The target is the ATP synthase epsilon chain.

Target sequence: MADTLKLEIVTPESKIYSEDVEMVTLPGSEGEAGIYPNHVPLMTQVQAGEIVVSRDGNEEIVAIGEGFAEVTGEHVAILTDNAANSGDIDEAAAEQAKAKAEQRLQEGGDISEDEARALNQAVLYSQAQIKAKRRKRG

Starting binder sequence: MTKEELLEYTEELMRRVKEFIKDPKQREAAEAALEFLERLLKIVSEPSALRFAERWLRRIERRVEENQ

Predicted starting complex, target first:
Amino acid sequence: MADTLKLEIVTPESKIYSEDVEMVTLPGSEGEAGIYPNHVPLMTQVQAGEIVVSRDGNEEIVAIGEGFAEVTGEHVAILTDNAANSGDIDEAAAEQAKAKAEQRLQEGGDISEDEARALNQAVLYSQAQIKAKRRKRG
Amino acid sequence: MTKEELLEYTEELMRRVKEFIKDPKQREAAEAALEFLERLLKIVSEPSALRFAERWLRRIERRVEENQ
């Protein structure tokens, strides 16, 4: 029986997280899902939000955008459009990114459906970053 | 694109990633992503999963083209 699982969080640009962890909580489409070692196999969609990781008796938080998670008994792999470890989040930069995306959406013009979707996802991811950073300050 | 077309695209892109992305970290990340997408496409047929896979394949392809 495994005491840990390997958590990997990947964006198209890089692997943001790769550690053995005791437990991870995912922002699932139907609510938060706690994943422990030996979980039954699962492929599920994740929403923009916070990944909460328990490792070495500590809590770590990663802000992610939307994506998919593959869960097995020993491994969780998350592919997401965006991710940032809370310790690396610049809250002011996240606020600025959110405002910029909101301004582009408000200006309208010839925004395609794909661009509008991307801008909305940028807002949600920026909100997740801000929330993740503020959560750690407490 | 159909599930079958996306799977074929994934396979083709894997060959191009191995051939054209020289940086080992970028290549390994792209390969891992393509393997994940293949498993996703074999399990899930929902439109959101297909759109996610297509979006990711196009982003990986752009990376390959930058290396050619």
């Amino acid at each position: 029986m495994a005491d840990t699982l390997k958590l990997e969080i990947v964006t198209p640009e890089s692997k943001i997280y790769s550690e053995d962890v005791e437990m991870v909580t995912l922002p699932g489409s139907e609510g938060e899902a706690g994943i422990y070692p030996n979980h039954v196999p699962l492929m599920t969609q994740v929403q923009a939000g916070e990944i909460v990781v328990s490792r070495d008796g500590n809590e770590e938080i990663v802000a992610i955008g939307e994506g998919f998670a593959e869960v097995t008994g020993e491994h969780v792999a998350i592919l997401t459009d965006n991710a940032a470890n809370s310790g690396d989040i610049d809250e002011a930069a996240a606020e600025q990114a959110k405002a910029k995306a909101e301004q582009r959406l408000q200006e309208g013009g010839d925004i395609s459906e794909d661009e509008a979707r991307a801008l909305n996802q940028a807002v949600l991811y920026s909100q997740a970053q801000i929330k993740a950073k503020r959560r750690k300050r407490g | 694109m159909t599930k079958e077309e996306l799977l074929e695209y994934t396979e083709e892109l894997m060959r191009r990633v191995k051939e054209f992305i020289k940086d080992p970290k970028q290549r390994e990340a792209a390969e891992a992503a393509l393997e994940f997408l293949e498993r996703l496409l074999k399990i899930v047929s929902e439109p959101s999963a297909l759109r996610f896979a297509e979006r990711w394949l196009r982003r990986i392809e752009r990376r390959v083209e930058e290396n050619q």

Every structure and every verdict on binding here comes from computation rather than experiment.

The first mutant carries S48E in the binder's third helix, where Ser48 only grazes the target's Gln45 and Phe68. With this replacement, the binder is predicted to attach about as firmly as before. Glutamate makes the same glancing contacts, so the starting design remains the parent sequence, the best so far and the basis for the next mutant.

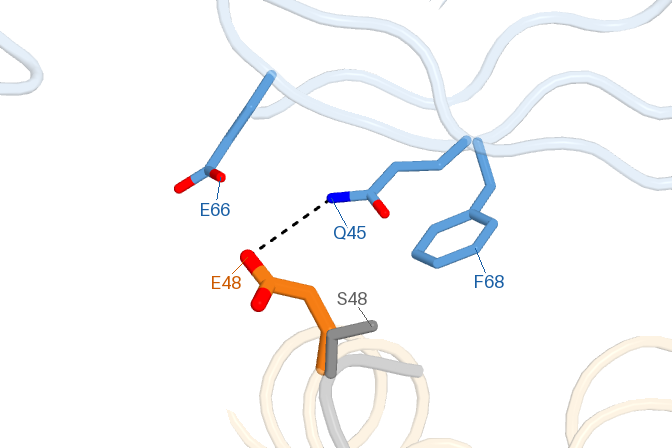
S48E beside target Gln45, Glu66 and Phe68, with the old side chain in gray, the new one in orange and target residues in blue. Only one of the repeated predictions is pictured each time, with dashes for its possible hydrogen bonds; the description keeps to bonds found in a majority of the models.

Next door, A49S adds a hydroxyl to an alanine that rests against target Phe68. In summary, the prediction is a neutral change. Serine only brushes the ring, which suggests that loosening this small contact costs little. Ala49 stays.

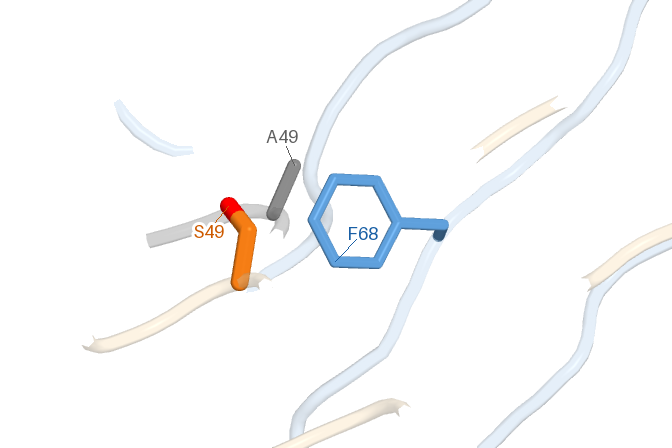
A49S beside target Phe68.

R63M replaces a third-helix arginine that lies against target Glu13 and forms a salt bridge with it. The calculations predict essentially unchanged binding. Methionine just reaches target Pro12, binder Arg59 loses its bridge to target Asp81, and binder Ala29 gains contact with target Ser14. The lost charge pairs seem either dispensable or offset, and the parent sequence stands.

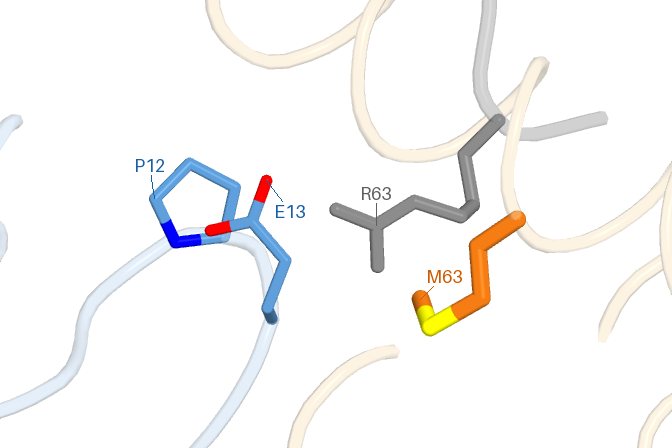
R63M with target Pro12 and Glu13.

R55K alters a third-helix arginine that pairs with target Glu66 and Asp81 but sits near the target's positive Arg117. Here, modelled binding is largely unaffected. Lysine keeps only the Asp81 bridge, while binder Ala29 meets target Ser14 and binder Arg63 loses its bridge to target Glu13. Arginine's wider reach appears unnecessary, though lysine offers no advantage and is not kept.

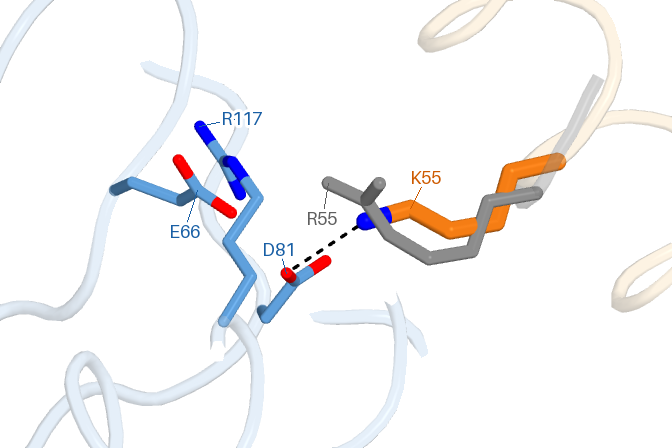
R55K with target Glu66, Asp81 and Arg117.

The binder is next changed by V44M, in the loop between its second and third helices, where valine scarcely reaches target Met43. What follows is a predicted enhancement of binding. Methionine settles against both Met43 and Phe68 of the target, probably because its longer, flexible side chain spans a gap that valine cannot. This mutant becomes the parent sequence.

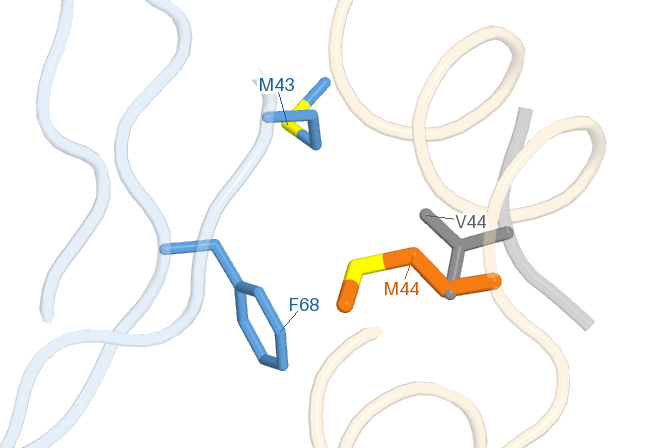
V44M with target Met43 and Phe68.

I43R puts a charge in the second helix, where Ile43 leans on target Met43. This mutant is expected to bind about as tightly as the parent sequence. Arginine gives up the nonpolar contact and forms a salt bridge with target Glu70, apparently an even trade. Ile43 is retained.

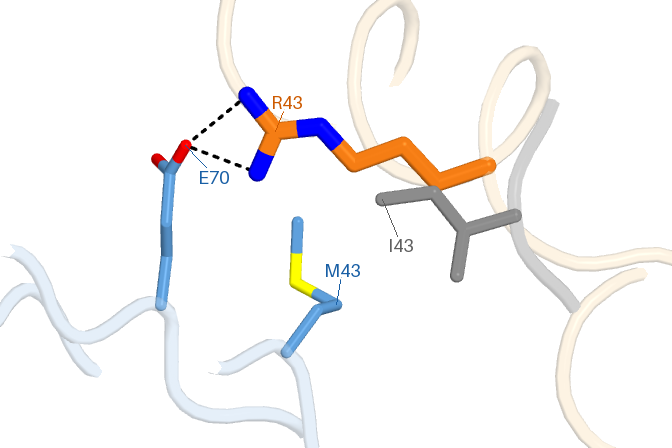
I43R with target Met43 and Glu70.

Leu40, in the binder's second helix, nestles against target Met43 and Phe68. Carrying L40Y, the binder is predicted to attach far less firmly. Tyrosine touches the same residues, but binder Met44 and Ala49 both lose their hold on target Phe68. The larger, rigid ring probably crowds its neighbours away from the target, and leucine stays.

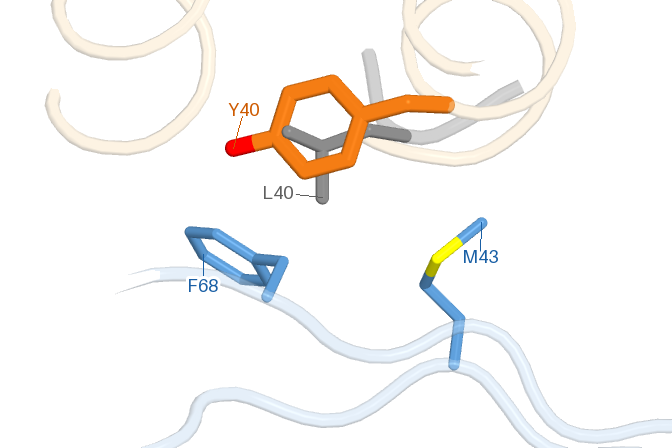
L40Y with target Met43 and Phe68.

R55E reverses the charge of the binder arginine that bridges to target Glu66 and Asp81, near target Arg117. The computed result amounts to a neutral change. Glutamate finds no lasting partner, binder Arg59 loses its bridge to target Glu13, and binder Ala33 gains contact with target Leu79. The bridges at position 55 seem to bring little net benefit, perhaps because exposed charges are already well served by water. The parent sequence is unchanged.

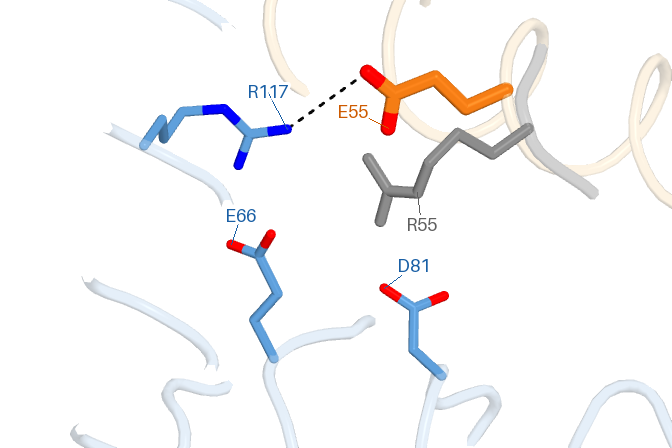
R55E with target Glu66, Asp81 and Arg117.

S48E returns, now on the parent sequence containing Met44, where binder Ser48 hydrogen-bonds to target Gln45. The replacement is predicted to leave binding about the same. Glutamate keeps that bond and lies against Gln45, but approaches the target's negative Glu66, while binder Arg55 is no longer close to target Arg117. These small effects may cancel, and serine is kept.

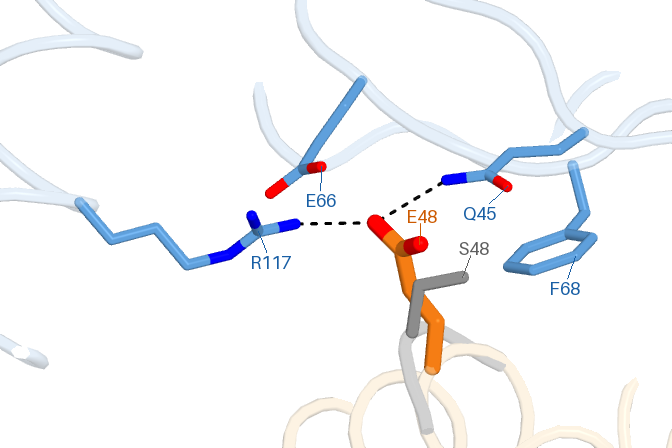
S48E with target Gln45, Glu66, Phe68 and Arg117.

L40W places the largest side chain where the binder's leucine meets target Met43 and Phe68. Predicted binding suffers badly. Tryptophan touches both and adds target Thr44, yet binder Met44 and Ala49 come away from target Phe68, and binder Phe52 from target Leu79. As with tyrosine, excess bulk likely props the surfaces apart, so one residue gains contact at the expense of its surroundings. The mutant is set aside.

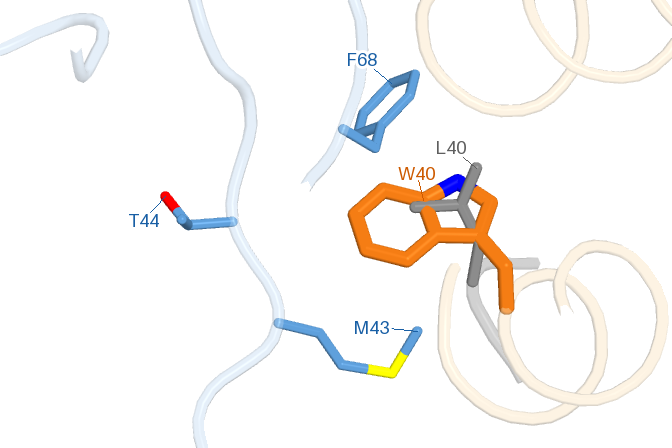
L40W with target Met43, Thr44 and Phe68.

With A49L, the binder's small alanine against target Phe68 becomes a branched leucine. The predicted consequence is impaired binding. Leucine still meets Phe68, while binder Arg39 stops packing against target Glu70 and binder Arg59 gains a hydrogen bond to the backbone of target Asp81. Since serine is tolerated, size is a plausible cause, though the contacts do not settle it. Alanine remains.

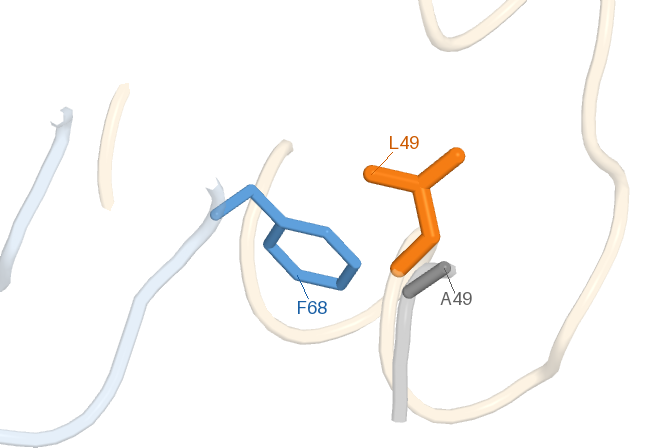
A49L beside target Phe68.

L37W enlarges a second-helix leucine that, in the current parent sequence, only skims target Leu79. The modelled mutant binds about as tightly as its parent. Tryptophan lies against target Phe68 and Leu79, and binder Arg51 pairs with target Asp114. Meanwhile binder Phe52 shifts from target Leu79 to Glu66 and Asp81, binder Arg39 loses its packing against target Glu70, and binder Arg55 loses its bridge to target Glu66. Contact seems merely redistributed, and the replacement is not carried forward.

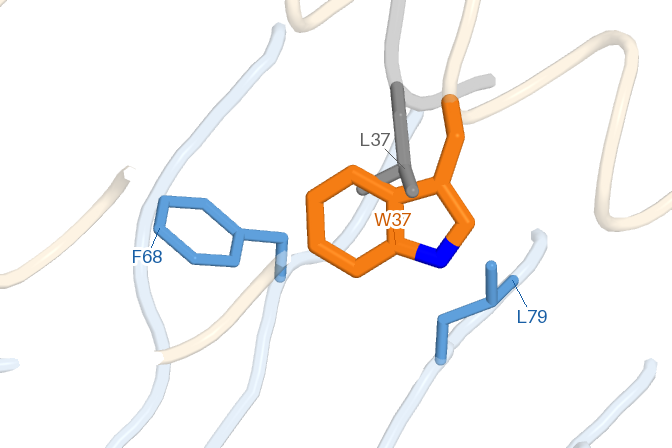
L37W with target Phe68 and Leu79.

Trp56, in the binder's third helix, covers target Val10, Thr11, Pro12, Leu79 and Thr80 and hydrogen-bonds to target Asp81. Carrying W56M, the binder is expected to attach far more firmly. Methionine touches a smaller patch of the target, made of Pro12, Leu79 and Asp81. The binder's second helix, however, gains contacts: Ala32 with target Val10, Ala33 with target Leu79, and Phe36 with target Ile78. A slimmer side chain probably lets that helix seat more closely, outweighing the lost hydrogen bond. W56M joins V44M in the parent sequence.

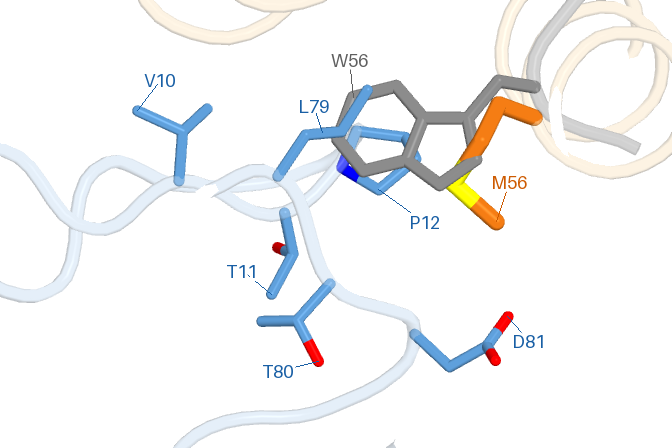
W56M with target Val10, Thr11, Pro12, Leu79, Thr80 and Asp81.

I43N swaps the binder isoleucine resting on target Met43 for a polar asparagine. The predicted effect is neutral. Asparagine makes no persistent contact, and binder Phe36 also parts from target Met43. Together with the arginine mutant, this suggests that position 43 need not be hydrophobic. The parent sequence stands.

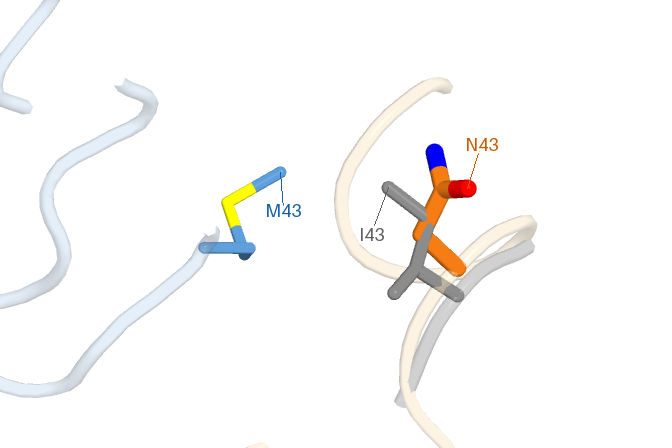
I43N beside target Met43.

P47H replaces a proline in the binder's third helix that has no stable contact with the target. Computation predicts much the same binding. Histidine does not engage the target either, presumably because the position lies outside the interface, and proline stays.

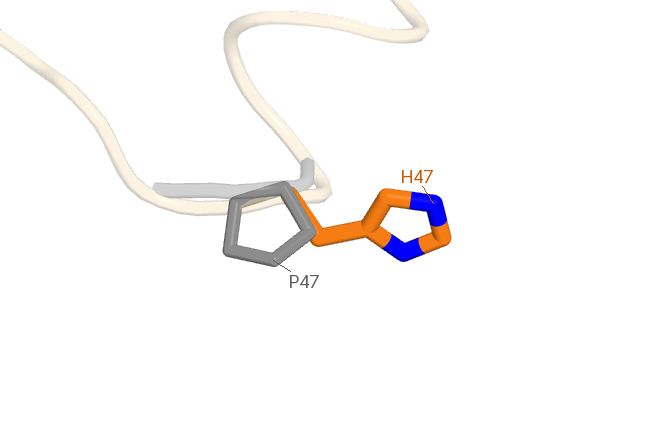
P47H, with no target residue near enough to be drawn.

R59A trims a third-helix arginine that lies on target Pro12, bridges to target Glu13 and Asp81, and hydrogen-bonds to the latter's backbone. Modelled binding is essentially unaffected. Alanine keeps only the Pro12 contact, and binder Ile43 slips off target Met43. Even this elaborate polar network appears to add little, possibly because forming it means shedding water. Arg59 is retained.

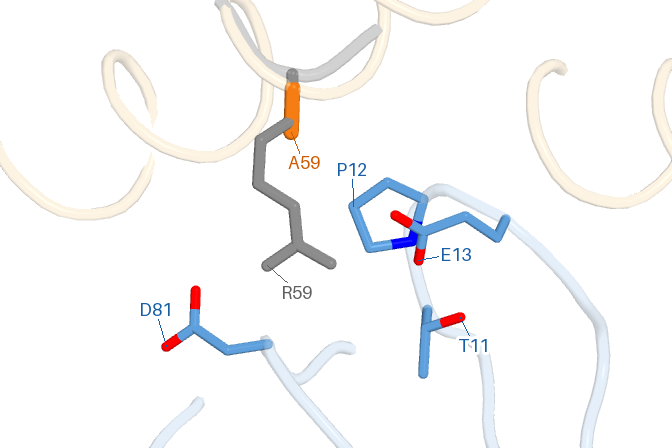
R59A with target Thr11, Pro12, Glu13 and Asp81.

L37K changes the binder at a second-helix leucine that now sits against target Leu79. Weaker predicted binding follows. Lysine hardly touches Leu79, although binder Arg59 gains packing against target Asp81. Given that tryptophan is tolerated in the earlier parent, the likely problem is placing a charge beside a nonpolar surface. Leucine is kept.

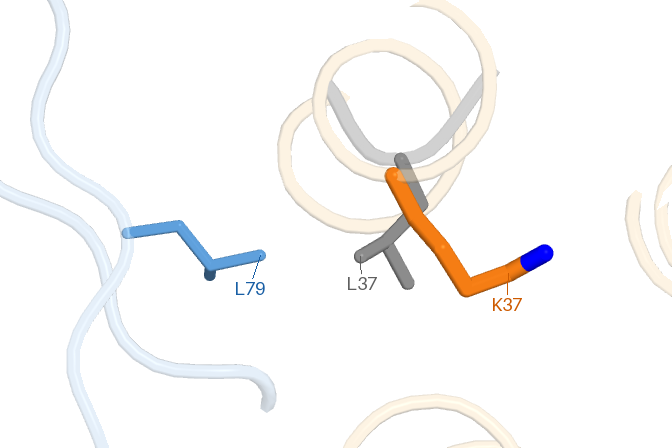
L37K beside target Leu79.

The best design overall is V44M+W56M, which is predicted to bind far better than the starting sequence and has a confidently modelled interface.

Final binder sequence: MTKEELLEYTEELMRRVKEFIKDPKQREAAEAALEFLERLLKIMSEPSALRFAERMLRRIERRVEENQ

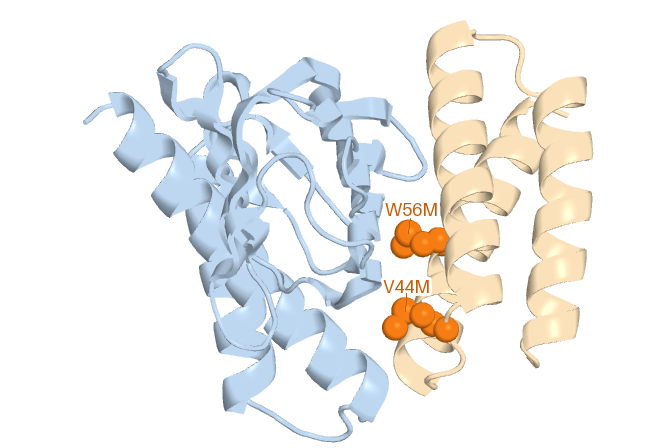
The whole final complex, with the target in pale blue, the binder in pale orange and the side chains that differ from the start as orange spheres.

Against this target, the predictions favor closely fitted nonpolar side chains over the strand surface formed by its Met43, Phe68 and Leu79. Binder Phe36 and Phe52 contact that surface broadly, though neither is tested by replacement. Around them, the preferred binder has leucine at 40, a small residue at 49, a hydrophobic residue at 37 and a methionine reaching in from loop position 44. The largest predicted gain comes from methionine in place of tryptophan at 56, beside target Pro12 and Leu79.

Binder positions 43, 47 and 48 accept the replacements tried, and the salt bridges from 55, 59 and 63 can be given up one position at a time with little predicted cost. What the predictions advise against is a bulky aromatic at 40, a side chain as large as leucine at 49, and a charged lysine at 37.